Researcher: The target is the small subunit of exodeoxyribonuclease 7 from Bacteroidota. The site is a helical surface mixing hydrophobic and acidic side chains, and the binder is an antibody Fv.

Target: MKKKIEAEGTATPGYREAVEELESIVAKIEDPSTKIEEISSLVKRAMDLAQICKKELGRYREEIDKLQKEQDGRA

Starting design: VH: QVQLQQSDAELVKPGASVKISCKASGYNVTNYVMHWAKQKPEQGLEWIGYILLALGITKYNEKFKGKATLTADKSSSTAYMQLNSLTSEDSAVYFCKRTAHDHWGQGTTLTVSS VL: DIQMTQSPASLSVSVGETVTITCRASENIINEIAWYQQKQGKSPQLLVYAASNLADGVPSRFSGSGSGTQYSLKINSLQSEDFGSYYCQHYRSLTRTFGGGTRLEIK

Modeller: Numbering runs sequentially along each chain, without an antibody scheme. All structures and outcomes here are computed rather than measured, with each effect drawn from a comparison of predicted interfaces. Each variant is built on and judged against the best design so far, the reference.

Researcher: Heavy-chain L55, in CDR-H2, rests against target A46, M47 and A50. What does L55->D do?

Modeller: It is expected to reduce affinity, and the antibody has no reliable placement. Putting a carboxylate against these nonpolar residues probably strips away its water without offering a partner in return.

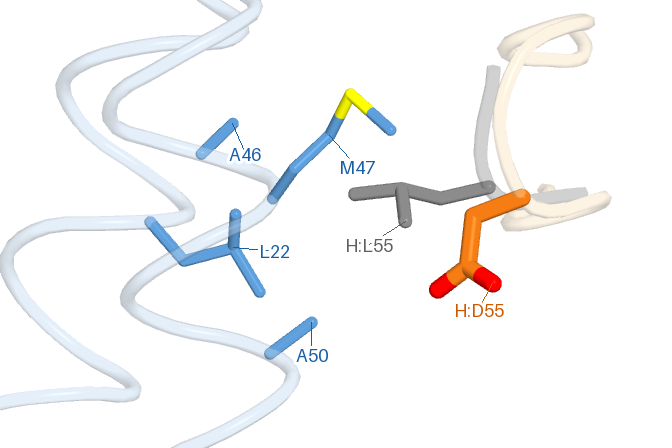
Heavy-chain L55->D overlaid on the reference pose, with the old side chain gray, the new one orange, and target L22, A46, M47 and A50 blue. Throughout, dashed lines are the polar contacts of just the one model drawn; only those that persist from model to model count as bonds in the text.

Researcher: What about heavy-chain V33->W, Y50->H and A100->Y with light-chain L94->I?

Modeller: Heavy-chain V33 touches target E30, Y50 meets target V26, and A100 grazes target residues 29 to 32 and I39. Light-chain L94 covers target E23, V26 and A27. The combination is a predicted loss, with an uncertain pose. Two large aromatics replacing small residues may crowd the interface, though no mutation is isolated.

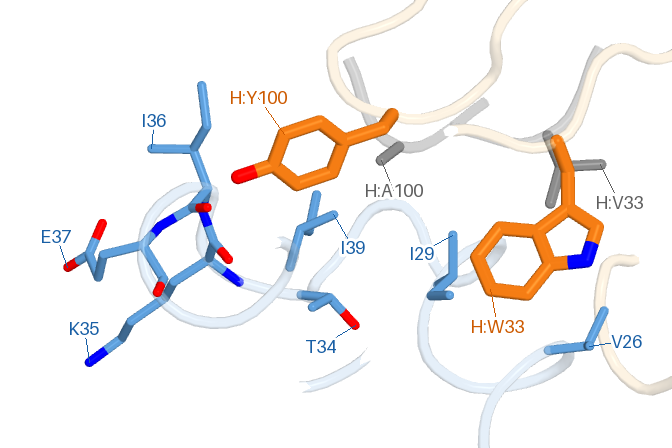
Heavy-chain A100->Y and V33->W overlaid on the reference pose, near target V26, I29, I36 and I39.

Researcher: Heavy-chain T99 lies against target E30. Suppose T99->S joins heavy-chain L55->I and light-chain L94->N?

Modeller: Predicted binding is essentially unchanged. Both heavy-chain replacements keep their partners, as suits conservative changes, while light-chain N94 only brushes target E23. The leucine's broader contact there may be dispensable.

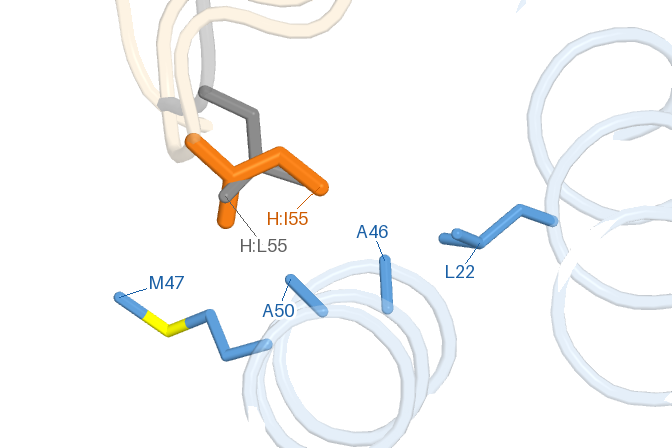
Heavy-chain L55->I beside target L22, A46, M47 and A50.

Researcher: Heavy-chain Y32 contacts target I39. How do heavy-chain Y32->F, Y50->R and L55->V fare together?

Modeller: Expected affinity stays about level. Heavy-chain R50 forms a salt bridge with target E30 and V55 retains target M47 and A50, but F32 has no lasting contact. Light-chain L94 also loses target V26 and A27, so gains and losses may cancel.

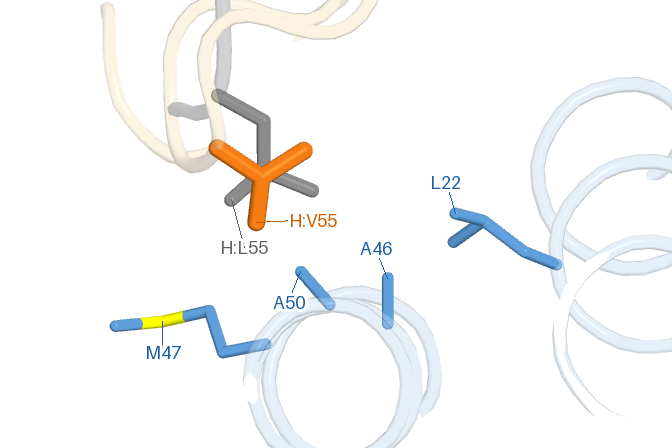
Heavy-chain L55->V with target L22, A46, M47 and A50.

Researcher: And heavy-chain Y32->D, Y50->P and A100->V?

Modeller: The tyrosines touch target I39 and V26 respectively, while the alanine only skims the surface. This variant is expected to be a weaker binder, and its pose is unresolved. Losing both rings, or distorting the backbone with proline, could be responsible.

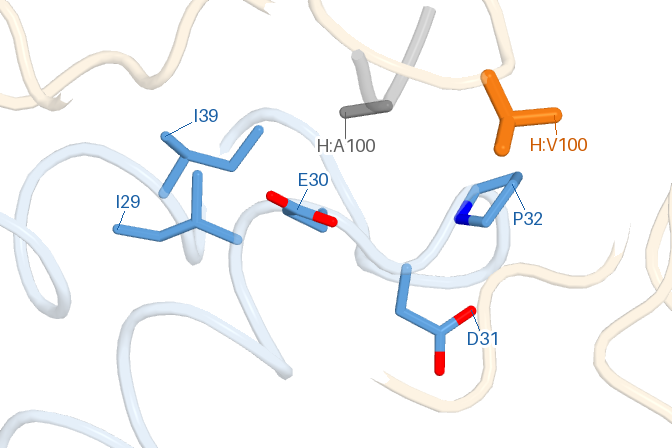
Heavy-chain A100->V overlaid on the reference pose, near target I29, E30, D31, P32 and I39.

Researcher: What does heavy-chain L55->V do alone, where leucine meets target A46, M47 and A50?

Modeller: It is expected to enhance affinity, and this becomes the reference. Valine keeps target M47 and A50, while heavy-chain H101 loses target I36. The contacts do not explain the gain, although a shorter, less flexible hydrophobe may settle more easily.

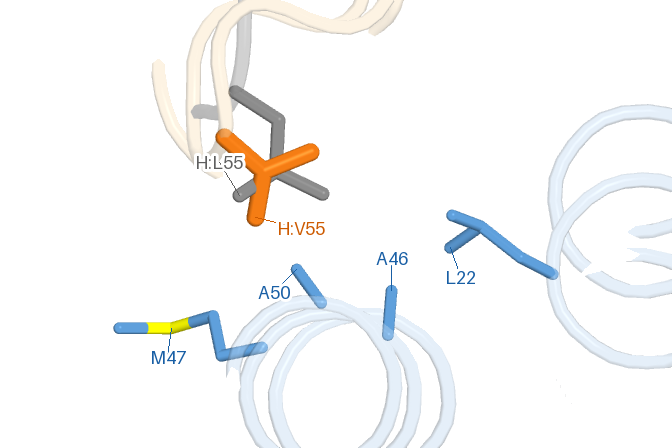
Heavy-chain L55->V facing target L22, A46, M47 and A50.

Researcher: How about heavy-chain T30->D, V33->A and M34->L, all in CDR-H1?

Modeller: The threonine grazes target V43, the valine touches target E30, and the methionine has no regular target partner. Predicted binding is reduced, with no dependable pose. Alanine may leave a gap, or aspartate may sit poorly near a nonpolar surface.

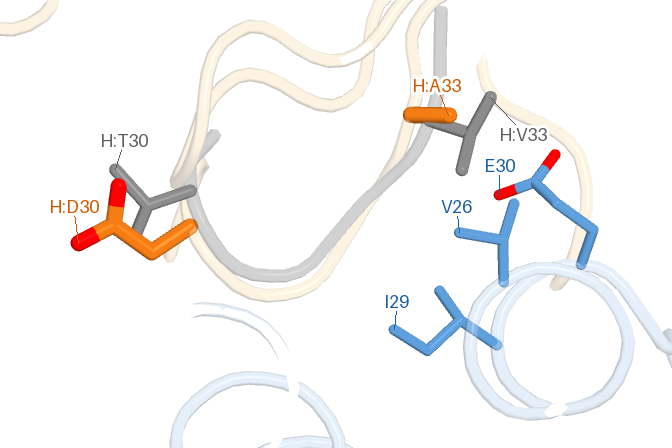
Heavy-chain V33->A and T30->D with target V26, I29 and E30.

Researcher: Heavy-chain L52 only just reaches target V26, I29 and A46. What happens with L52->F?

Modeller: That is a predicted gain, and it is carried forward. The ring packs against target V26, I29, V43 and A46, and heavy-chain H101 regains target I36. Phenylalanine appears to fill a hydrophobic space that leucine leaves partly empty.

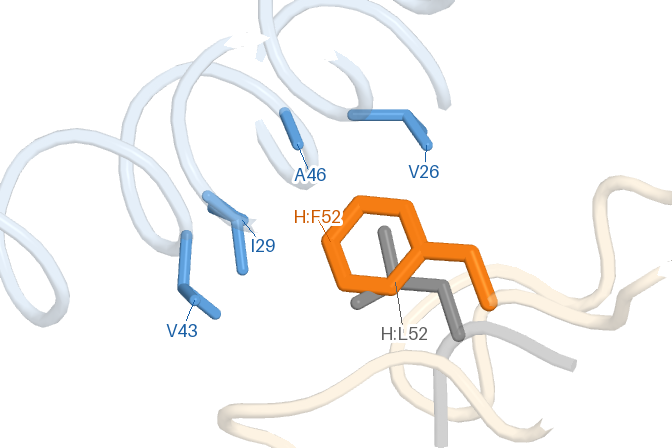
Heavy-chain L52->F among target V26, I29, V43 and A46.

Researcher: What about heavy-chain Y32->L, at the contact with target I39?

Modeller: It is expected to hurt. Leucine makes no steady contact, and heavy-chain H101 loses target I36. Heavy-chain V33 and V55 pick up target V26 and A46 respectively, apparently too little to compensate. In this setting, tyrosine's reach probably helps support that edge of the interface.

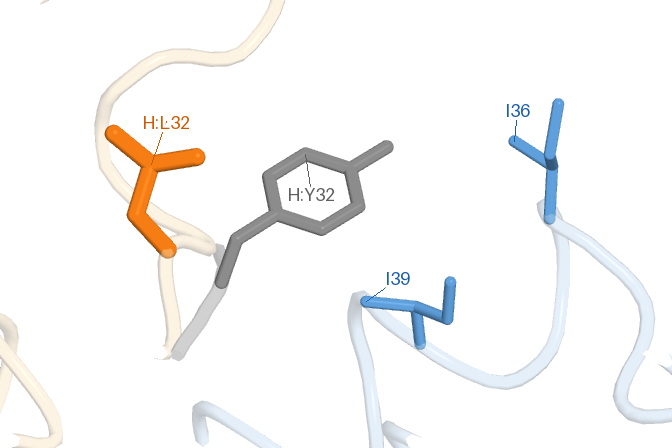
Heavy-chain Y32->L near target I36 and I39.

Researcher: Take heavy-chain Y32->K, V33->N, H35->L and F52->Q together. What follows?

Modeller: Heavy-chain Y32 meets target I39, V33 touches target E30, H35 hydrogen-bonds to that glutamate, and F52 occupies the hydrophobic patch. The predicted loss is large, and no pose is trustworthy. Removing a hydrogen-bond donor while making nonpolar contacts polar plausibly undermines both kinds of interaction.

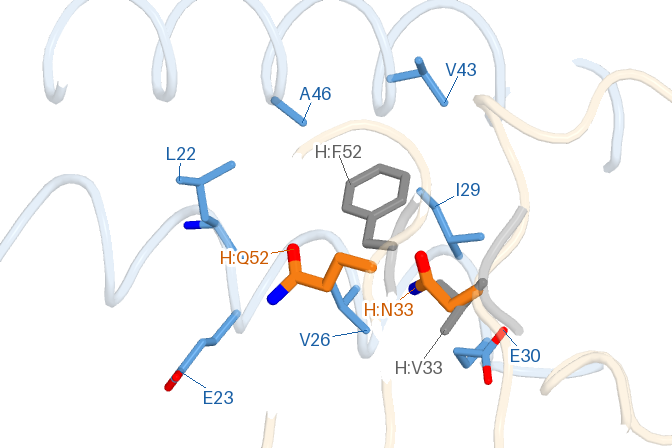
Heavy-chain F52->Q and V33->N overlaid on the reference pose, near target V26, I29, E30, V43 and A46.

Researcher: Heavy-chain V55 sits against target M47 and A50. What does V55->I change?

Modeller: Predicted binding is about the same, so valine stays. Isoleucine keeps both contacts and also reaches target L22. The extra carbon seems to fit without adding a clear benefit.

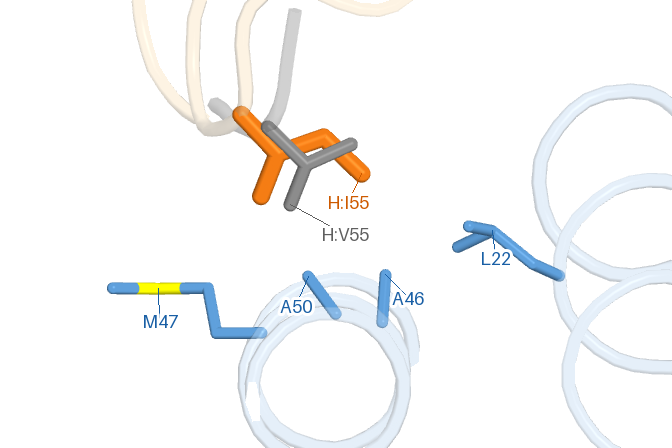
Heavy-chain V55->I beside target L22, A46, M47 and A50.

Researcher: In this reference, heavy-chain T99 hydrogen-bonds to target E30. And T99->S alone?

Modeller: No real change in affinity is expected, and the reference stands. Serine preserves the hydrogen bond, and heavy-chain V55 gains target A46. The shared hydroxyl probably matters more than threonine's methyl group.

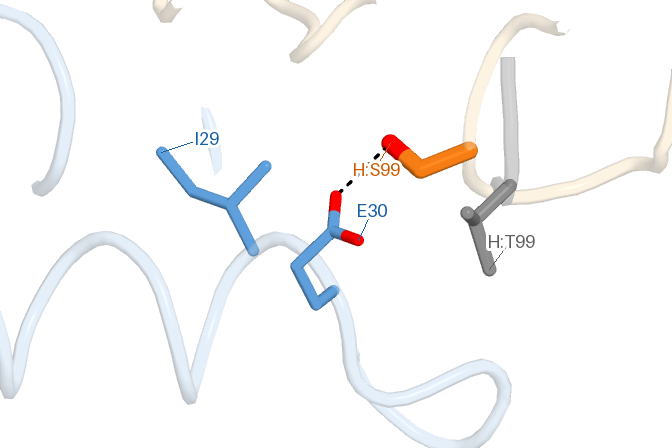
Heavy-chain T99->S with target I29 and E30.

Researcher: How does heavy-chain V55->F fare against target M47 and A50?

Modeller: It is expected to be a much weaker binder, with no reliable pose. Leucine, isoleucine and valine all fit here, so the ring is probably too bulky. Being hydrophobic seems insufficient without the right size.

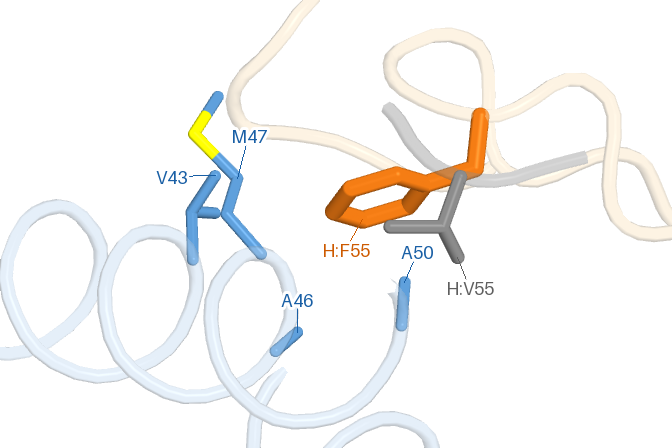
Heavy-chain V55->F near target V43, A46, M47 and A50.

Researcher: What about heavy-chain Y32->D, F52->L and I57->S?

Modeller: The tyrosine touches target I39, the phenylalanine covers the patch around target V26 and I29, and the isoleucine meets target L22. Predicted binding is greatly reduced, and the placement is uncertain. Undoing the favorable phenylalanine likely contributes, and the two polar replacements may remove further packing.

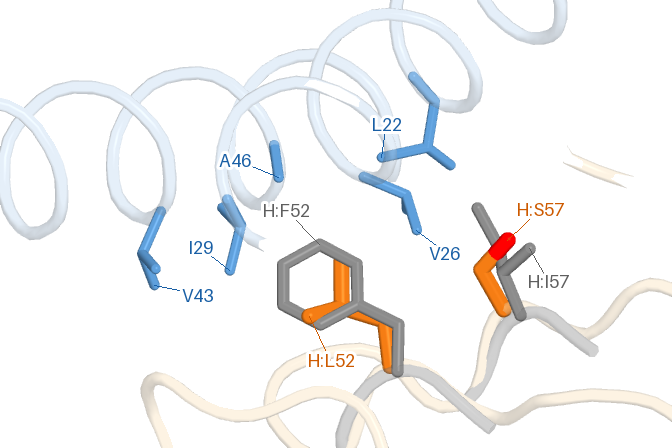
Heavy-chain F52->L and I57->S with target L22, V26, I29, V43 and A46.

Researcher: And heavy-chain T30->V, V33->N and H35->E with light-chain R96->I?

Modeller: The threonine skims target V43. The other three engage target E30: valine by packing, histidine by packing and a hydrogen bond, and arginine by a salt bridge. The set is expected to reduce affinity sharply, leaving no credible pose. Placing an acid beside target E30 while removing a positive charge probably creates repulsion.

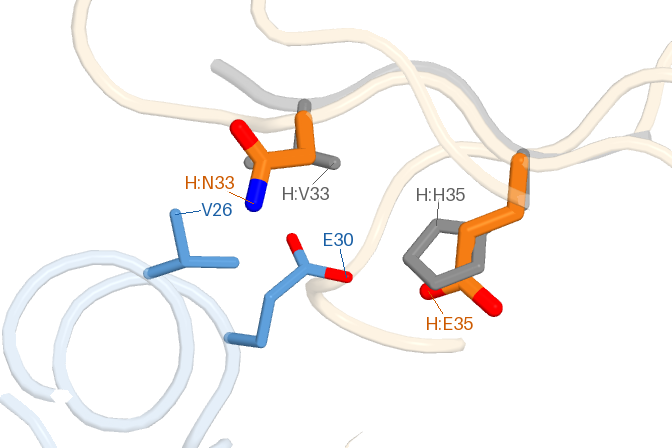
Heavy-chain V33->N and H35->E overlaid on the reference pose, near target V26 and E30.

Researcher: Consider heavy-chain Y32->R, H35->Y and H101->N with light-chain L94->A. What happens?

Modeller: The heavy-chain residues contact target I39, E30 and I36 respectively, and the leucine spans target E23, V26 and A27. This is a predicted loss. Heavy-chain R32 keeps target I39, but Y35 touches target E30 without a hydrogen bond, and N101 disengages. Light-chain A94 retains only target V26, and light-chain R96 trades its salt bridge for a bond to the backbone of target E30. Poorer pairing with that carboxylate may contribute, among several shifts.

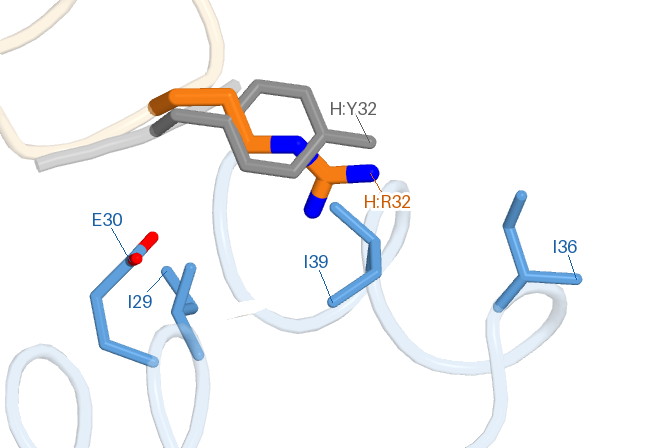
Heavy-chain Y32->R with target I29, E30, I36 and I39.

Researcher: How about heavy-chain I57->F, T99->S and A100->V?

Modeller: The isoleucine touches target L22, the threonine bonds to target E30, and the alanine grazes target I29 and E30. Predicted binding is improved, and all three mutations enter the reference. Heavy-chain F57 spreads over target V19, L22 and E23, S99 keeps the hydrogen bond, and both S99 and V100 pack against target E30. Heavy-chain V33 and V55 gain target V26 and A46, while heavy-chain Y32 and H101 and light-chain Y91 lose their contacts. Serine alone looks neutral, so the larger side chains are the likelier contributors, though their effects cannot be separated.

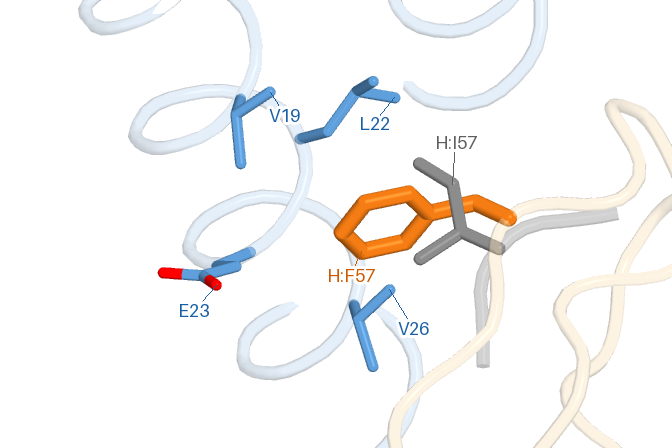
Heavy-chain I57->F beside target V19, L22, E23 and V26.

Researcher: What of heavy-chain N31->F and L53->M with light-chain L94->S and R96->L?

Modeller: Heavy-chain N31 touches target I39, and L53 has no stable target contact. Light-chain L94 now meets only target E23, and R96 forms the salt bridge with target E30. The set is expected to help, and becomes the reference. Heavy-chain F31 reaches target I39 and V43, while M53 stays unengaged. Light-chain L96 makes no steady contact, but S94 hydrogen-bonds to target E30. Elsewhere, heavy-chain K59 gains packing with target E23, heavy-chain S99 loses its packing with target E30, and light-chain Y49 leaves target P32. Wider nonpolar coverage and the new hydrogen bond may together outweigh the lost salt bridge.

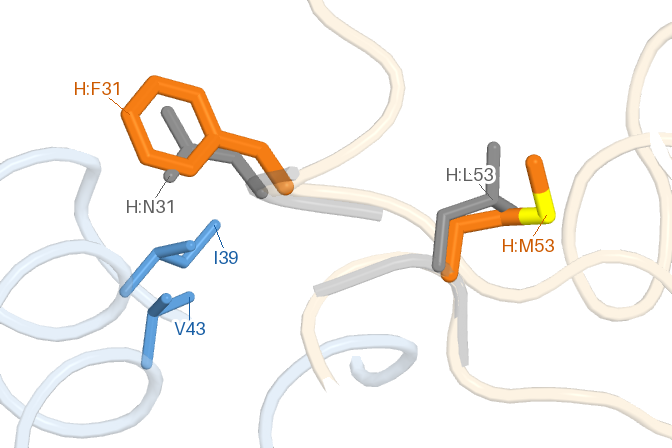
Heavy-chain N31->F and L53->M with target I39 and V43.

Researcher: Which design is best overall?

Modeller: This last reference, which is expected to be a much stronger binder than the start and has a confidently predicted interface. It carries heavy-chain N31->F, L52->F, L53->M, L55->V, I57->F, T99->S and A100->V, plus light-chain L94->S and R96->L.

Final design: VH: QVQLQQSDAELVKPGASVKISCKASGYNVTFYVMHWAKQKPEQGLEWIGYIFMAVGFTKYNEKFKGKATLTADKSSSTAYMQLNSLTSEDSAVYFCKRSVHDHWGQGTTLTVSS VL: DIQMTQSPASLSVSVGETVTITCRASENIINEIAWYQQKQGKSPQLLVYAASNLADGVPSRFSGSGSGTQYSLKINSLQSEDFGSYYCQHYRSSTLTFGGGTRLEIK

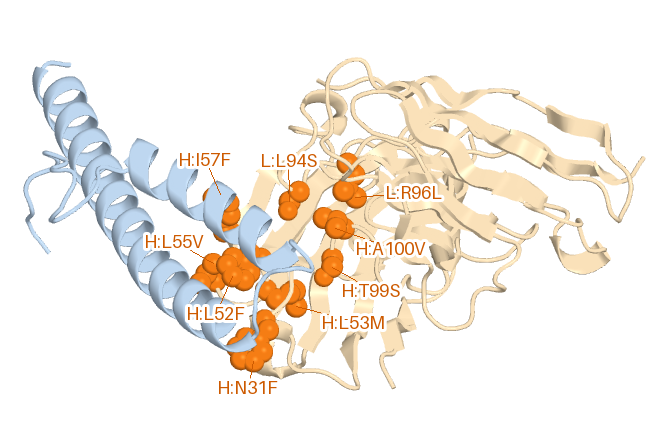
The whole final complex, with the target pale blue, the binder pale orange, and side chains that differ from the start as orange spheres.

Researcher: So what does this target want from a binder?

Modeller: The predictions favor a hydrophobic CDR-H2 with each side chain sized to its place. Heavy-chain F52 covers target I25, V26, I29 and A46, and the compact V55 meets target A46, M47 and A50. Each of those choices is supported by a single mutation. Heavy-chain F57, over target V19, L22 and E23, and F31, over target I39 and V43, extend the coverage, though their support comes only from combinations. Heavy-chain V33 and Y50 add packing against target V26.

The predictions also favor hydrogen-bond donors around target E30, supplied here by heavy-chain H35, the backbone of heavy-chain V100 and light-chain S94. With those present, a salt bridge to it appears optional, while heavy-chain K59 pairs with target E23. They disfavor an acid or a bulky ring at heavy-chain 55, leucine in place of heavy-chain Y32, and combinations that remove the ring at heavy-chain 52, replace heavy-chain V33 or H35, or put negative charge beside target E30.